# Minibinder design against an actinomycete class I SAM-dependent methyltransferase

The starting design was a 65-residue minibinder with three helices, set against a largely helical surface of a class I SAM-dependent methyltransferase from Actinomycetes. All structures and binding outcomes described here came from computer prediction, not from measurement.

Target sequence: MGEPVSLGEVQETLLIPLYGRARDAGDTRSILGDDMAVKLVEEIDYDFAKFTGPSLGGAVLRASIFDQYVRDFLDEHPDGTVVDLGCGLSTRFDRLDNGRVRWFDLDVDDTMALRRKFFEDTTRYTMIAGSLFSTEWYEQVRERSGPVFLLSEAVLLYFPPEEVNAVLGQLAQAFPSTPLAFDTGGPIMMNNQDRNPDFRQVPARMKWVCEDPRTLEQFGLALVESRTFASPQREVASRWPAKHRYGMRALSWFPPVRTYKLNLFRTEMSEPS

Starting binder sequence: MDDYELEYLAADTNPSEETIDEMYKQHEEILEEMKKDGASEEAIREMRKLPEKARKLMRRIYRSQ

The binder's first helix and its flanking loops lay against the target's Pro54, Asn192, Arg195 and Leu251, among others. Its second helix ran from target Trp253 to Tyr246, with binder Glu33 forming a salt bridge to target Arg249. On the third helix, Met47, Leu50, Ala54 and Met58 covered the target's Tyr246, Gly247, Leu251 and Phe254. Each mutant was built on the running best and compared with it, beginning with this design.

## 1. Glu33Leu

Glu33Leu, in the binder's second helix, was predicted to destabilize the complex. Glutamate had paired with the positive charge of target Arg249, which leucine cannot do, and the mutant could not be placed on the target with confidence. Loss of that salt bridge was the likely cause. The starting design remained the running best.

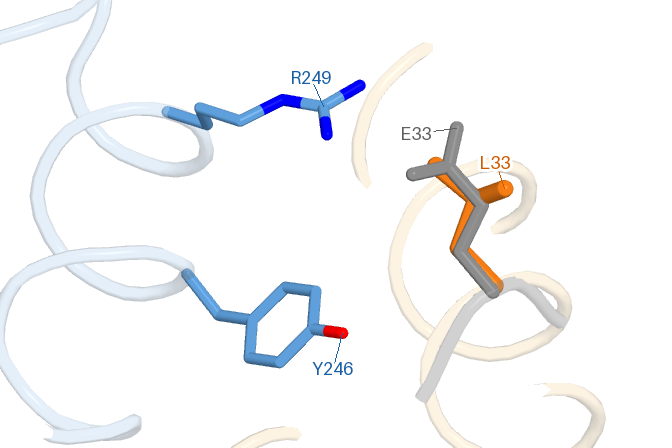
Glu33Leu beside target Tyr246 and Arg249, with the old side chain in gray, the new one in orange and target residues in blue. Dashes in these pictures mark polar contacts in a single prediction; the text counts only contacts that most of the models share.

## 2. Glu7Asp + Leu50Phe

The pairing Glu7Asp + Leu50Phe was predicted to be neutral. In the first helix, Glu7 had only grazed target Arg195, and the shorter aspartate made no lasting contact. In the third, Leu50 had rested on target Gly247 and Leu251, whereas phenylalanine lay against Ala250 and Leu251. Binder Leu9 and Ala10 picked up target Phe254, while Met1, Tyr4 and Leu6 lost packing. Nonpolar contacts seemed to have been redistributed without net gain, and neither mutation was kept.

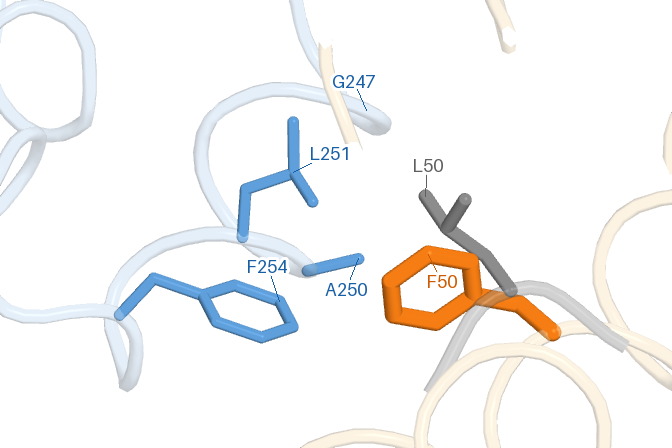
Leu50Phe with target Gly247, Ala250, Leu251 and Phe254.

## 3. Glu5Leu + Glu33Arg

Glu5Leu + Glu33Arg underperformed in silico. Glu5, in the binder's N-terminal loop, had packed against target Pro54, but this mutant yielded no reliable bound arrangement. Arginine at position 33 would put a positive charge opposite target Arg249, a plausible problem given the result with leucine there. The share due to Glu5Leu could not be separated, and both mutations were dropped.

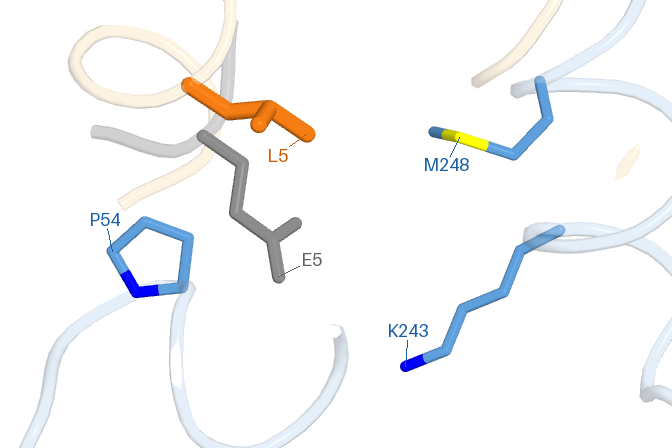
Glu5Leu with target Pro54, Lys243 and Met248.

## 4. Met34Glu + Met47Ile

Together, Met34Glu + Met47Ile were expected to reduce affinity. The two methionines, on the second and third helices, had both packed against target Tyr246, and Met47 also touched Gly247. The mutant's position on the target was uncertain. A charge at position 34 or a stiffer, branched side chain at 47 could have spoiled the fit around the tyrosine ring, though neither was tested alone. The pair was discarded.

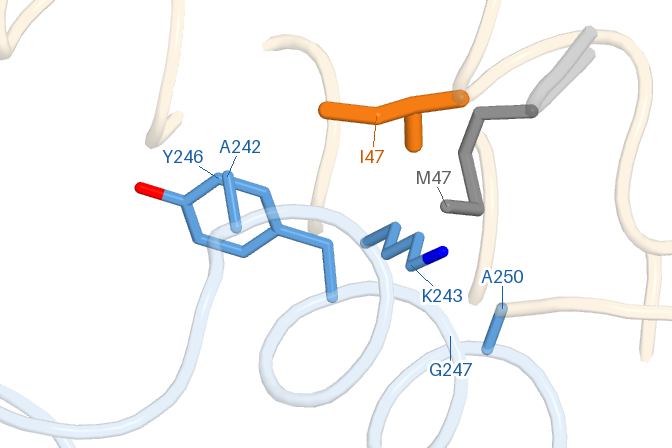
Met47Ile with target Ala242, Lys243, Tyr246, Gly247 and Ala250.

## 5. Ala11Gln + Met47Gln

Ala11Gln + Met47Gln was predicted to be tolerated, without improving on the running best. In the loop after the first helix, Gln11 leaned on target Arg195 as alanine had. Gln47 no longer packed on target Gly247, but stayed against Tyr246 and hydrogen-bonded to its backbone. Glutamine is long and flexible like methionine, which may explain the fit. Elsewhere, binder Asp12 gained a salt bridge to target Arg195, while Tyr4 and Glu5 lost packing. Neither mutation was carried forward.

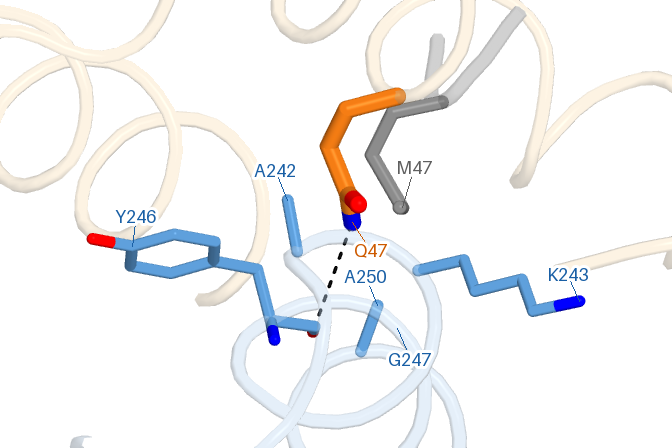
Met47Gln with target Ala242, Lys243, Tyr246, Gly247 and Ala250.

## 6. Glu5Asp

Predicted binding was essentially unchanged by Glu5Asp. Aspartate keeps the charge on a shorter side chain, and it only brushed target Pro54, where glutamate had packed. The binder shifted, bringing its Met58 onto target Trp253 while Met1, Leu6 and Tyr8 gave up contacts. The new arrangement offered no apparent advantage, so Glu5 stayed.

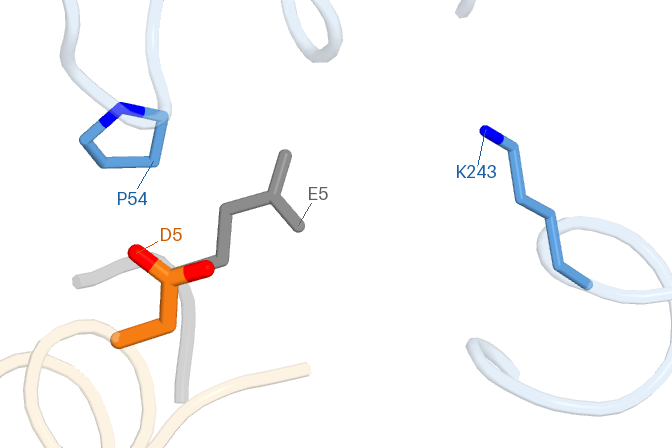
Glu5Asp with target Pro54 and Lys243.

## 7. Thr13Ile

Thr13Ile performed about as well as the running best in silico. Threonine, in the loop after the first helix, had packed on target Pro255, but the more hydrophobic isoleucine found no consistent partner. Binder Tyr62 gained a contact with target Arg195, and Tyr4 lost one with Pro197. The Pro255 contact therefore appeared dispensable. The mutation was not adopted.

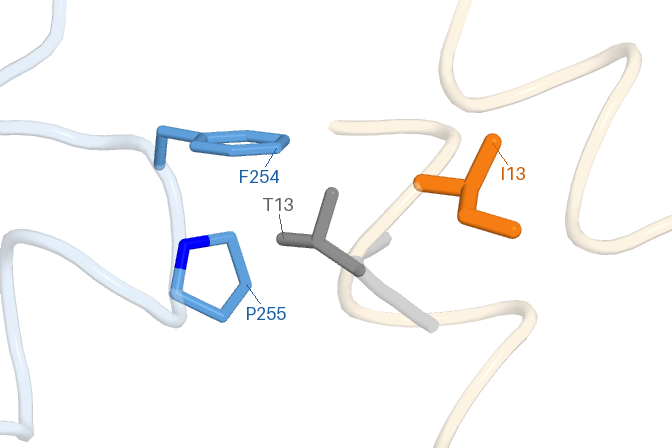
Thr13Ile with target Phe254 and Pro255.

## 8. Asp12Asn

The neighboring mutation Asp12Asn was predicted to be neutral. Asparagine preserved the hydrogen bond that aspartate had made to target Asn192 and also packed against it, while binder Met23 lost touch with target Phe254. The negative charge thus seemed unnecessary at this loop position. The starting design remained the running best.

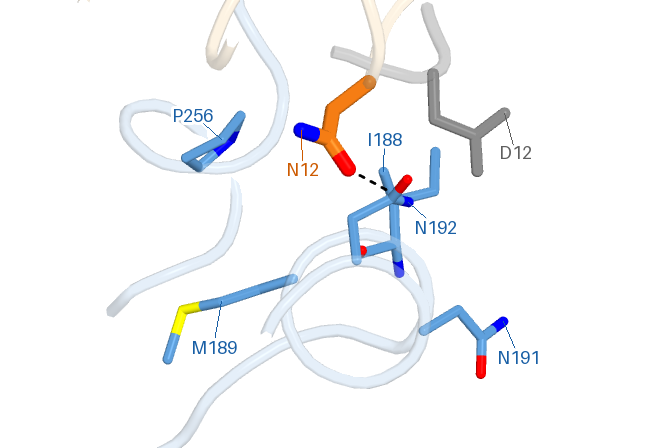
Asp12Asn with target Ile188, Met189, Asn191, Asn192 and Pro256.

## 9. Glu5Asn

Glu5Asn was predicted to be beneficial. Asparagine packed on target Pro54 just as glutamate had, and the differences lay around it. Binder Asp3 formed a salt bridge with target Lys243, and Tyr4 moved from target Pro197 onto Met248 and Leu251, while Met1 and Leu9 lost some packing. Since the similarly sized aspartate had brought no gain, a short, uncharged residue may have let the N-terminal loop settle more favorably. This mutant became the running best.

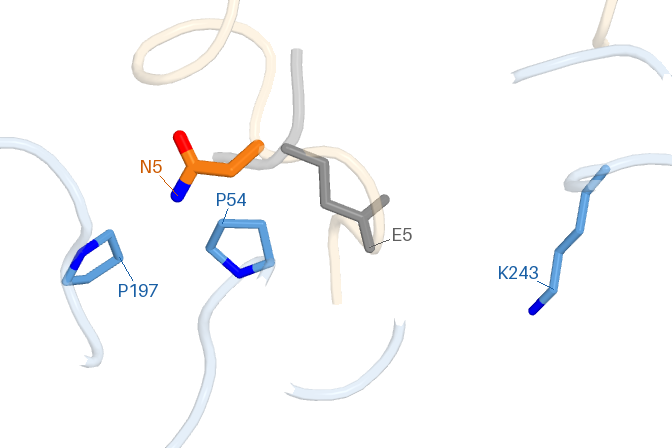
Glu5Asn with target Pro54, Pro197 and Lys243.

## 10. Ala39Glu

Ala39Glu was expected to enhance affinity by a large margin. Alanine, in the loop between the second and third helices, had made no persistent contact with the target. Glutamate reached far enough to form a salt bridge with target Arg245, and it both hydrogen-bonded to and packed against Tyr246. Along the second helix, binder Thr19 and Glu22 settled on target Trp253, and His27 hydrogen-bonded to the backbone of Ala250. The gain probably came from giving an idle position a charge complementary to the nearby arginine. Glu39 joined Asn5 in the running best.

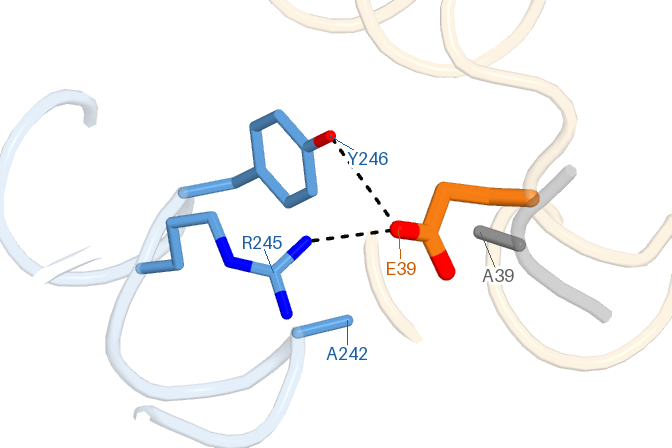
Ala39Glu with target Ala242, Arg245 and Tyr246.

## 11. Ala11Thr

The prediction for Ala11Thr was severely damaging. Threonine kept alanine's packing on target Asn192 and Arg195, and even added a hydrogen bond to Arg195. However, binder His27 lost its hold on target Ala250 and Leu50 left Gly247, while Met1, Tyr4 and Glu33 gained contacts. Glutamine had been tolerated here in an earlier pair, so branching close to the backbone was a likelier culprit than size. The contacts alone did not account for so large a drop. Ala11 was retained.

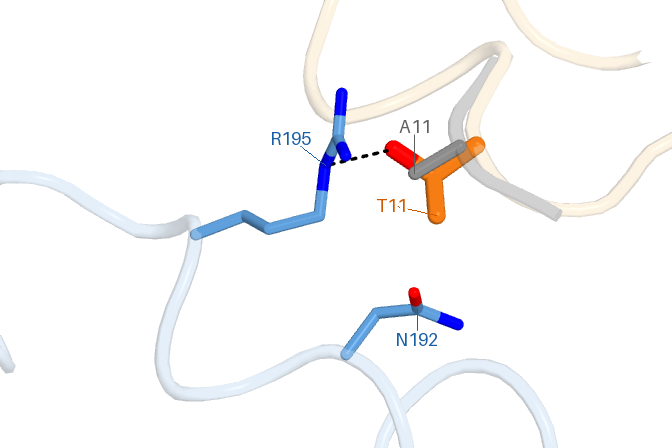
Ala11Thr with target Asn192 and Arg195.

## 12. Asp12Gly

Asp12Gly outperformed the running best in silico. By this stage Asp12 made only glancing contact with target Ile188 and Asn192, and glycine did the same, so the contacts did not explain the improvement. Glycine can adopt backbone angles that strain other residues, and it may have eased the loop after the first helix. Gly12 was carried forward.

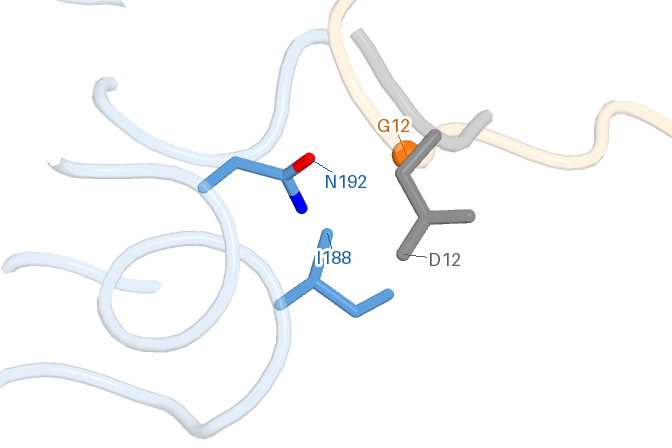
Asp12Gly with target Ile188 and Asn192.

## 13. Gln26Tyr + Pro51Ile

Gln26Tyr + Pro51Ile was predicted to stabilize the complex. In the second helix, Gln26 had hydrogen-bonded to target Ser252 and the backbone of Arg249. Tyrosine hydrogen-bonded to Arg249 and packed against both it and Trp253, neighbors that suit an aromatic ring. Binder Glu33 also gained packing on target Tyr246. Position 51 hardly touched target Ala250 before or after, but replacing proline could have steadied the third helix. Neither mutation could be credited alone, and both entered the running best.

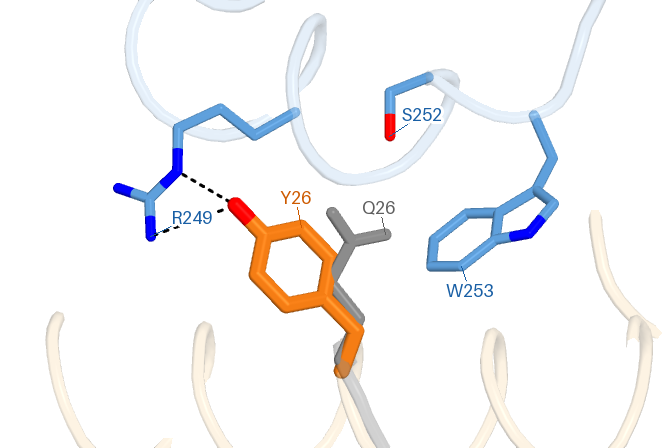
Gln26Tyr with target Arg249, Ser252 and Trp253.

## 14. Gly12Ile

Gly12Ile was predicted to be strongly deleterious. Isoleucine packed on target Asn192 and Pro256, whereas glycine had scarcely met the target. The nearby contacts rearranged: binder Tyr8 moved from target Pro54 to Asn192, Leu6 moved from Leu251 to Phe254, and Tyr4 lost its hydrogen bond to the Lys243 backbone. A bulky, branched residue probably distorted a loop that accepted aspartate or asparagine and did best with glycine. Gly12 stayed.

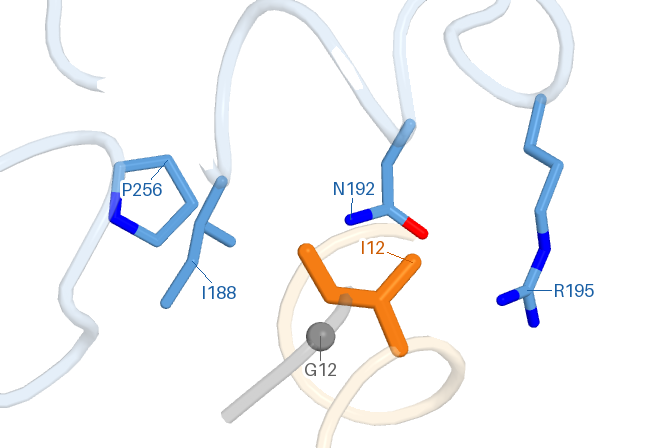
Gly12Ile with target Ile188, Asn192, Arg195 and Pro256.

## 15. Asn5Ala + Tyr26Phe

Asn5Ala + Tyr26Phe left the expected affinity about the same. Alanine still packed on target Pro54. Phenylalanine, lacking the hydroxyl, gave up the hydrogen bond to target Arg249 but kept the packing on Arg249 and Trp253. Binder Tyr4 lost its bonds to target Lys243 and His244. Unless the mutations offset each other, the ring at position 26 mattered more than its hydroxyl, and position 5 did not need an amide. Neither was kept.

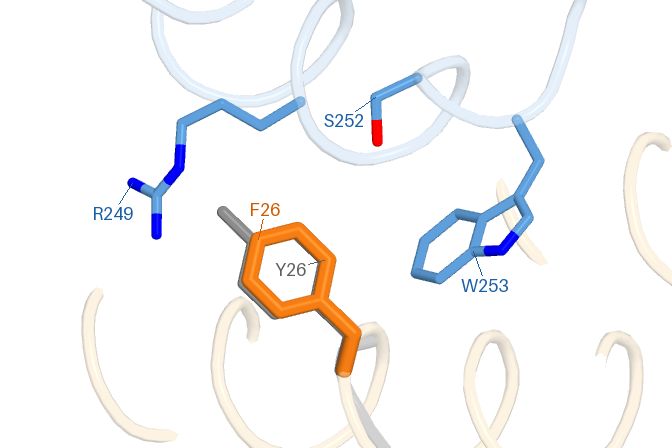
Tyr26Phe with target Arg249, Ser252 and Trp253.

## 16. Glu22Trp

In the second helix, Glu22Trp was predicted to be neutral. Glutamate had been in only light contact with target Trp253, and the much larger tryptophan merely skimmed Ser252 and Trp253. Binder Thr13, Pro15 and Met58 gained packing on Trp253 while Tyr26 lost it, an exchange that appeared to even out. The mutation was not adopted.

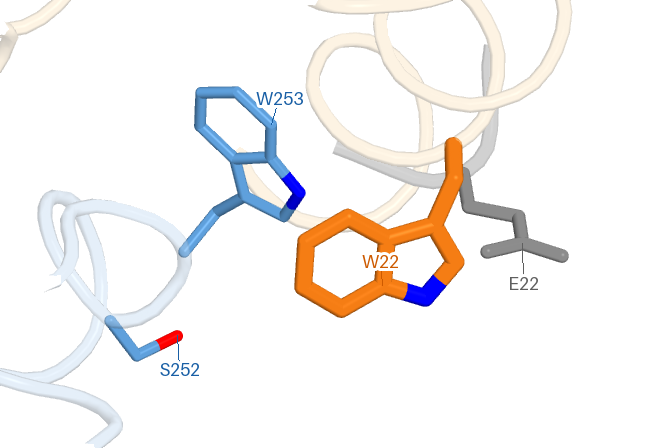
Glu22Trp with target Ser252 and Trp253.

## The best design

The best design came from mutant 13 and carried Glu5Asn + Asp12Gly + Gln26Tyr + Ala39Glu + Pro51Ile. It far outperformed the starting design in silico, and its interface was predicted with confidence.

Final binder sequence: MDDYNLEYLAAGTNPSEETIDEMYKYHEEILEEMKKDGESEEAIREMRKLIEKARKLMRRIYRSQ

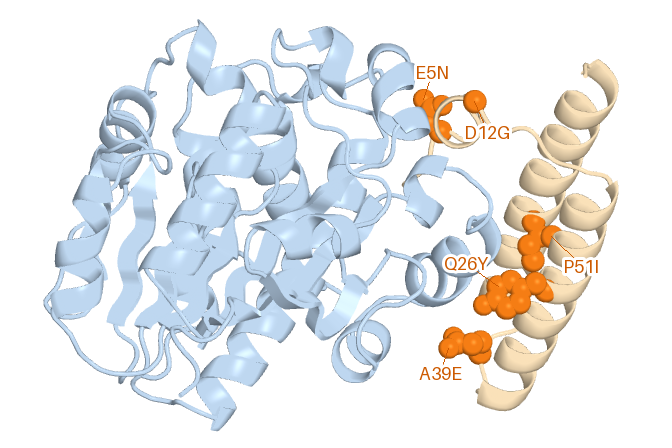
The final complex, with the target in pale blue, the binder in pale orange and side chains that differ from the start as orange spheres.

## What the predictions favored against this target

The modelled interface centered on the target stretch from Lys243 to Pro256. The predictions favored acidic binder residues facing its arginines: Glu39 at Arg245, which gave the largest predicted gain, and Glu33 at Arg249. Target Tyr246 was surrounded by packing from binder Ile30, Met34 and Met47 and hydrogen bonds from Asp37 and Glu39. Binder Tyr4, Leu6 and Leu50 covered target Leu251, while Leu9, Ala10, Ala54 and Met58 covered Phe254, although most of these were never varied.

An aromatic ring at binder position 26 suited target Arg249 and Trp253, with the caveat that it arrived together with Ile51. Around the first helix, the predictions favored small residues: asparagine or possibly alanine at 5, alanine at 11 and glycine at 12. They argued against removing the acid at 33, against combining Glu34 with Ile47, and most strongly against the branched Thr11 and Ile12, which added local contacts yet sharply reduced predicted binding.